The starting design was an 89-residue helical minibinder set against a Tetracyclin repressor-like C-terminal domain-containing protein from Actinomyces.

Target: MARTAGVDPALVSYYFGSKGDLFGAAVNLRVRASEEIAAVVSGDLRSAGPRLVRLSLTAWDDAAGGATFRTLLRWMATDVSSPEAIQSYATEQIATPMAEALKQSGLSGISARERATLAGSQLVGLAMIRYVLRLEPVASASVDHLVEVVGPTIQHYLTGPLRPR

Starting design: SEREGKINVAKIMIAAALDSEDNPKKQEFYARQAVQFAKAAGMSYDELLELAKKFIEENRGKFKSDKSVDELKKEAKKMLKKAAKKYGL

All structures and binding effects here were computed, not measured. Binder helix 1 lay across target L22, F23, A26, R30, T68, T71 and L72. Helix 2 met target Y14 and W75, and helix 3 reached target A26.

The binder bearing E to V at position 4, Y to M at position 30, R to K at position 32 and N to V at position 59 was predicted to engage the target more tightly than the start. Binder V59 settled against target L22 and L29, M30 met target Y15, and D19 gained hydrogen bonds to the target backbone. Valine plausibly suited those leucines better than polar asparagine, though no mutation was isolated. This became the working design.

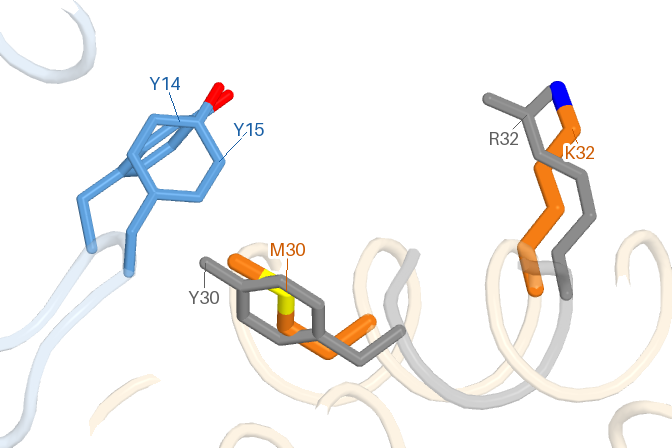
Y to M at position 30 and R to K at position 32, with old side chains gray, new ones orange, and target Y14 and Y15 blue. Throughout, dashed lines are the polar contacts of just the one model drawn; the discussion ignores those that don't recur across predictions.

With S to R at position 1, D to E at position 19, F to Y at position 55 and E to Q at position 58, predicted binding went down sharply. The binder shifted, losing the hydrogen bonds from position 19, the packing of position 55 against target A26, and the salt bridge from position 58 to target R30.

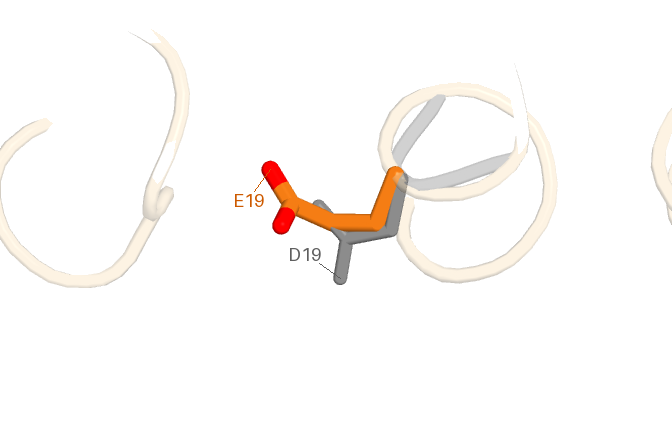
D to E at position 19, with the old binder laid onto the new pose.

For modelled binding, N to W at position 8, K to R at position 11, A to D at position 15 and F to L at position 37 were severely detrimental. No reliable placement emerged. Binder N8 had hydrogen-bonded to target R30 and T68, where tryptophan may have been too bulky, and A15 had faced target L22, an unlikely partner for a charge.

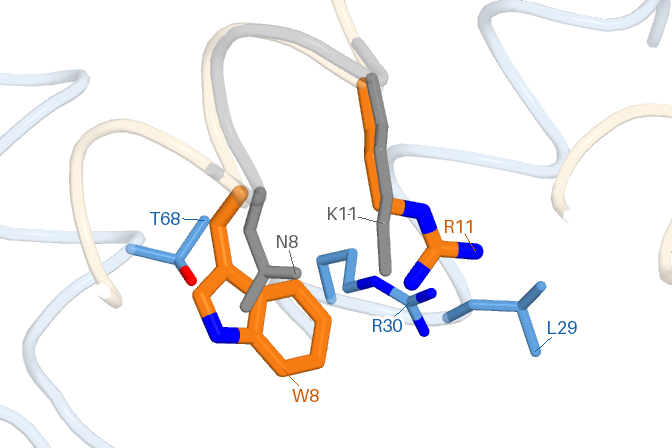
N to W at position 8 and K to R at position 11, overlaid on the earlier pose near target R30 and T68.

As a result of A to P at position 15 and K to R at positions 26 and 67, predicted affinity decreased greatly. Binder R26 traded target Y14 for the backbone of Y15, and binder I12 left target F23 as the pose moved. Proline still touched target L22 but may have distorted helix 1.

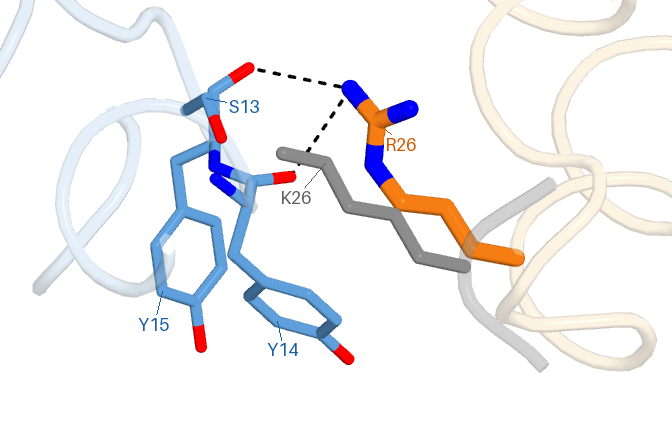
K to R at position 26, beside target S13, Y14 and Y15.

For E to W at position 2, N to E at position 8, K to L at position 62 and K to R at position 64, computed binding was much lower. The binder could not be placed with confidence. Tryptophan could not reproduce the salt bridges from binder E2 to target R70 and R74, one possible cost.

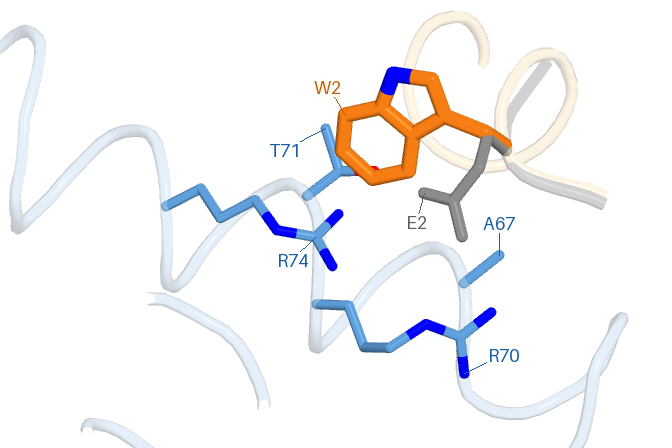
E to W at position 2, overlaid on the earlier pose near target R70 and R74.

Making K to Q at position 6, D to S at position 19 and E to D at position 58 was predicted to compromise binding. In a shifted pose, binder S19 only grazed the target and E2 lost its salt bridges. Binder D58, perhaps too short, no longer reached target L29 or R30.

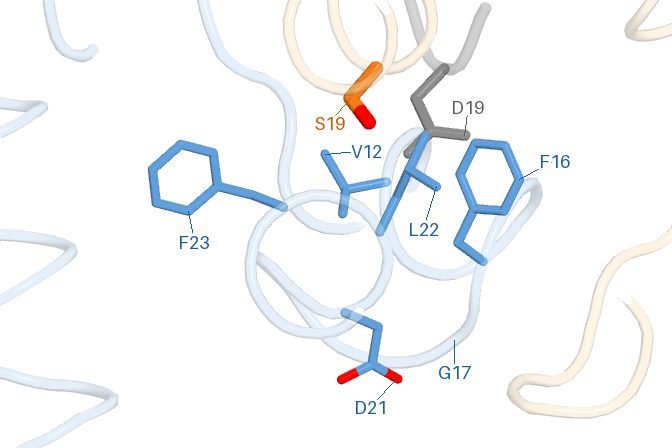
D to S at position 19, near target D21, L22 and F23.

The binder bearing K to M at position 26, F to Q at position 55, E to W at position 58 and K to S at position 62 was expected to bind far less tightly than the working design. Binder M26 found target V7, L11 and V12, but the pose moved and positions 8 and 58 let go of target R30. The new packing apparently did not compensate.

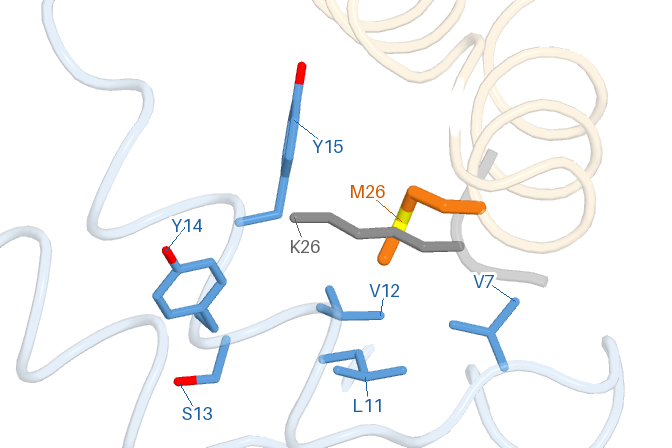
K to M at position 26, near target V7, L11, V12 and Y14.

With D to L at position 19, F to L at position 37 and K to F at position 67, predicted binding dropped steeply. No dependable pose was found. Leucine's side chain could not hydrogen-bond as binder D19 had, and may have covered target T71 and W75 less well than binder F37.

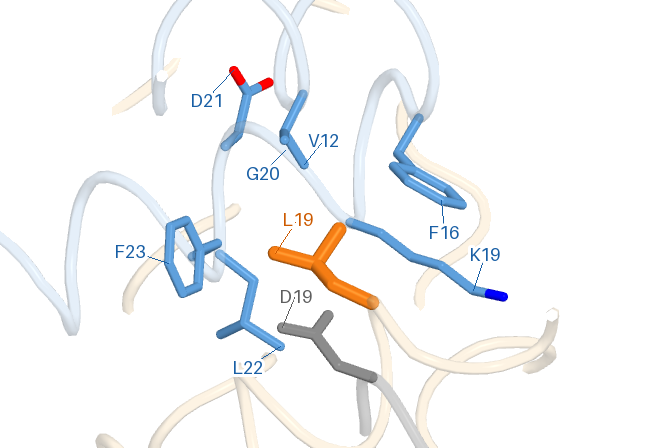
D to L at position 19, near target D21, L22 and F23.

As far as modelled binding went, G to A at position 5, A to S at position 15 and E to R at position 58 were strongly detrimental. Binder A5 met target A67, but the pose shifted, S15 left target L22, and R58 made no lasting contact. Target R30 may have repelled the arginine replacing its acidic partner.

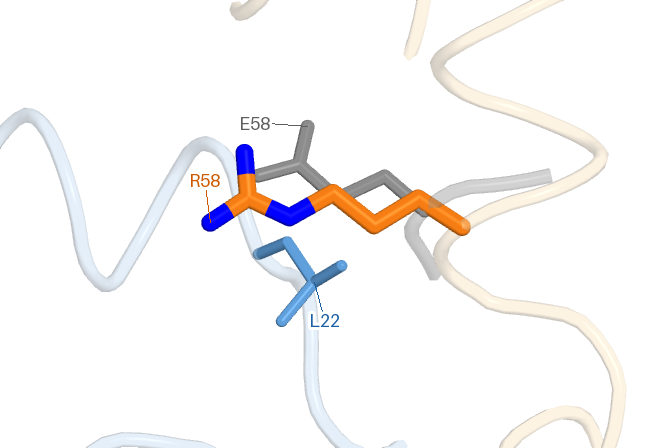
E to R at position 58, with target L22 and the old binder laid onto the new pose.

After V to Y at position 9, E to P at position 21, E to K at position 58 and K to R at position 67, computed affinity decreased sharply. The placement was uncertain. Position 58 had its charge reversed again, and tyrosine may have crowded target T71 and L72, where binder V9 had fitted.

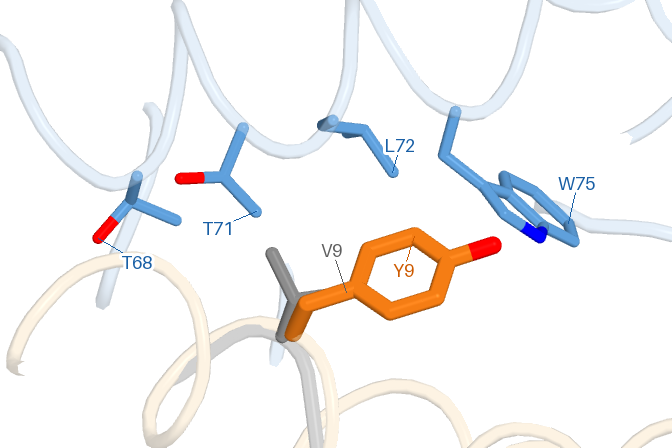
V to Y at position 9, overlaid on the earlier pose near target T71 and L72.

For K to I at position 6, K to R at position 62 and F to W at position 63, predicted binding was about steady. Binder I6 only brushed target T71, while R62 kept target L29 and W63 kept target L22. The loop seemed to tolerate similar side chains, but these mutations were not carried forward.

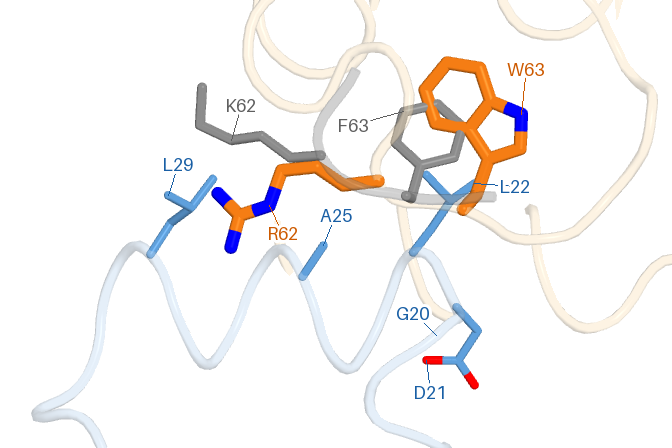
K to R at position 62 and F to W at position 63, near target L22, A25 and L29.

Making D to S at position 19, E to S at position 21 and K to E at position 82 was predicted to improve binding. Binder S19 kept a hydrogen bond to the backbone of target F23 while removing a negative charge beside target D21. Binder F29 moved from target W75 toward L11 and V12, and binder S21 and E82 made no stable contact. Charge relief may have helped, and the earlier loss with S19 may have reflected its companion mutations. This became the working design.

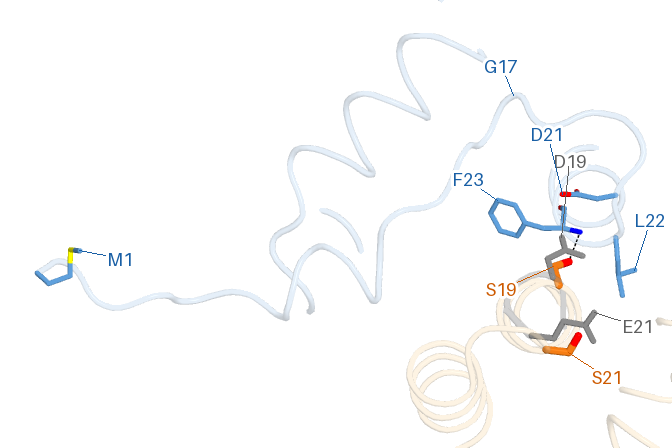
D to S at position 19 and E to S at position 21, near target D21, L22 and F23.

The binder bearing N to E at position 8, V to L at position 9, A to Y at position 16 and F to D at position 55 was predicted to engage far less tightly than the new working design. Both acids formed salt bridges with target R30, but the pose shifted, taking binder K26 off target S13 and Y14. The larger residues at 9 and 16 may have displaced helix 1.

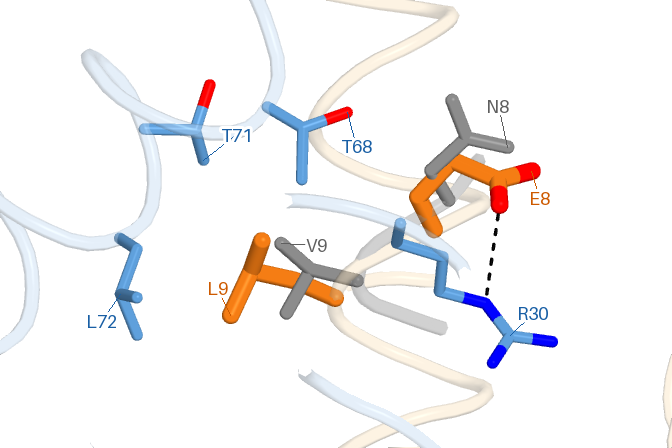
N to E at position 8 and V to L at position 9, near target R30, T68, T71 and L72.

With K to E at position 25, F to G at position 29, F to M at position 37 and K to H at position 64, computed binding went down substantially. Binder G29 gave up target V7, L11 and V12, and M37 lost target W75. Losing these aromatic rings probably outweighed the new contacts of binder H64 with target K19.

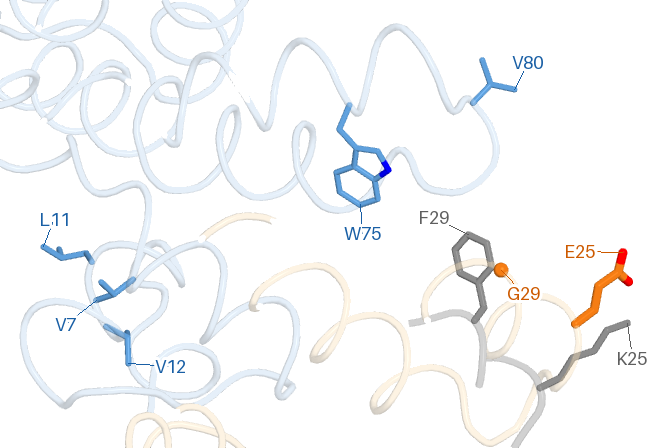
F to G at position 29 and K to E at position 25, near target V7, L11 and V12.

For predicted binding, E to Q at position 2, M to F at position 30, F to L at position 37 and F to V at position 55 were highly detrimental. With no trustworthy pose, the cause was unclear. The mutations removed a charge paired with target R74 and rings that had rested on target W75 and A26.

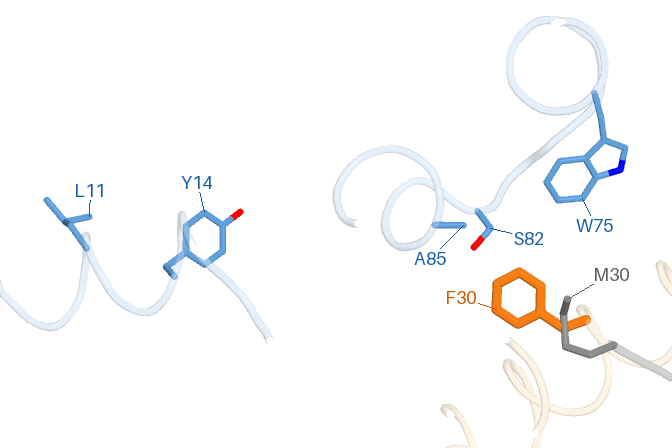
M to F at position 30, near target Y14 and W75.

As a result of A to Y at position 15, L to A at position 18, M to V at position 30 and F to Y at position 63, modelled affinity decreased greatly. Binder positions 15, 18 and 63 all left target L22 as the pose changed, suggesting that the fit around this leucine depended on side-chain size.

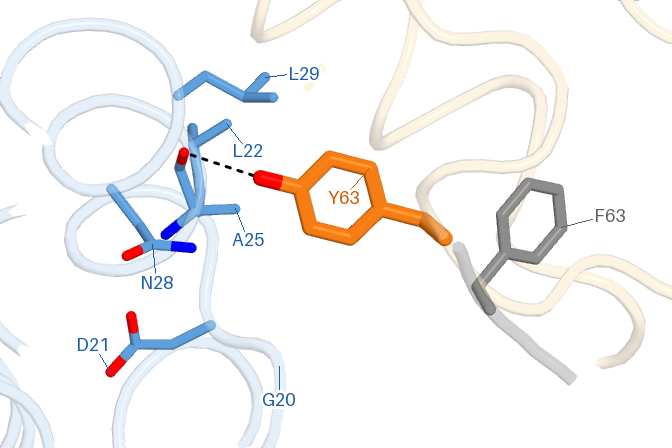
F to Y at position 63, near target L22, A25 and L29.

For N to S at position 8, K to E at position 62 and K to R at position 64, predicted binding was far lower. No convincing complex emerged. Serine may have been too short to link target R30 and T68 as binder N8 had, though the loop mutations could also have contributed.

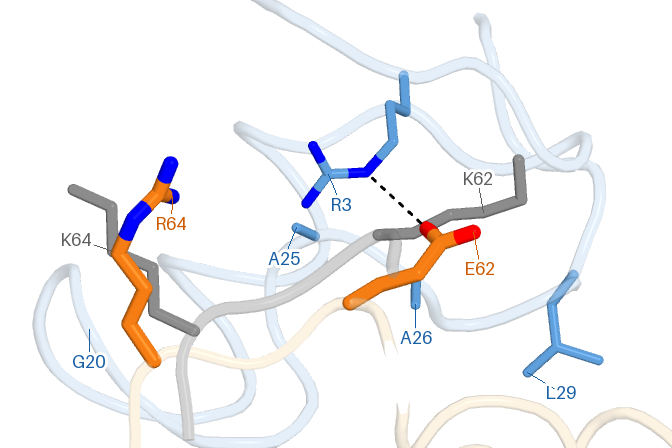
K to E at position 62 and K to R at position 64, near target G20 and L29.

Making N to T at position 8, V to T at position 9, F to M at position 37 and K to H at position 64 was expected to compromise binding badly. The pose was unresolved. Binder N8 lost its amide, and T9 brought a hydroxyl to a site that had packed against target T71 and L72, both plausible costs.

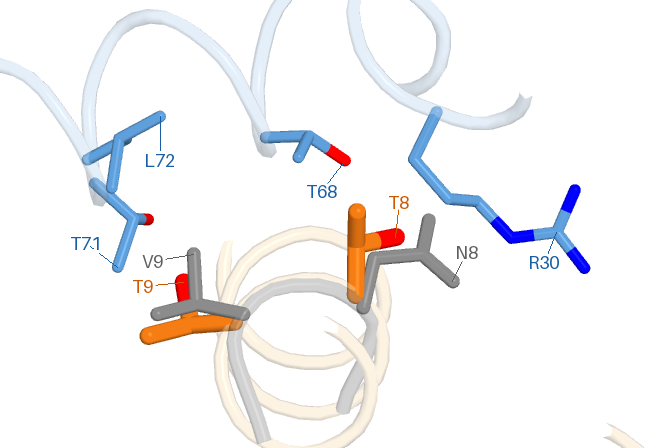
N to T at position 8 and V to T at position 9, overlaid on the earlier pose near target R30, T68, T71 and L72.

The best design overall carried V4, S19, S21, M30, K32, V59 and E82. It had a confidently modelled interface and was predicted to bind far better than the start.

Final design: SERVGKINVAKIMIAAALSSSDNPKKQEFMAKQAVQFAKAAGMSYDELLELAKKFIEEVRGKFKSDKSVDELKKEAKKMLKEAAKKYGL

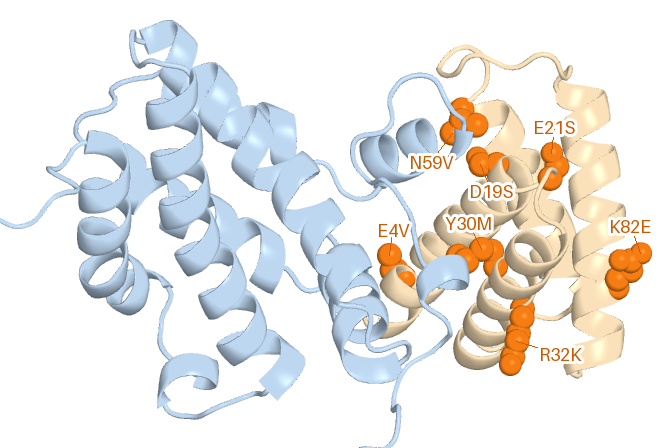
The final complex, with the target pale blue, the binder pale orange, and side chains that differ from the start as orange spheres.

The predictions favored a close nonpolar fit edged by specific polar contacts, although mutations always came in groups, so individual roles remained inferences. Binder V9, I12, A15 and A16 supplied compact aliphatic packing along helix 1, and L18, V59 and F63 helped enclose target L22. Phenylalanine was favored at binder position 29 against target V7, L11 and V12, at 37 against target T71 and W75, and at 55 against target A26. Binder K26 and M30 covered target Y14.

Among polar groups, the predictions favored asparagine at binder position 8 for target R30 and T68, glutamate at 58 and 2 for target R30 and R74 respectively, and a small hydrogen-bonding residue at 19 for the backbone of target F23. Similar side chains were tolerated at 62 and 63. The changes to avoid were replacing binder N8, A15, F37, F55 or E58, enlarging the small residues on the contact face of helix 1, and gaining a local contact at the expense of the overall pose.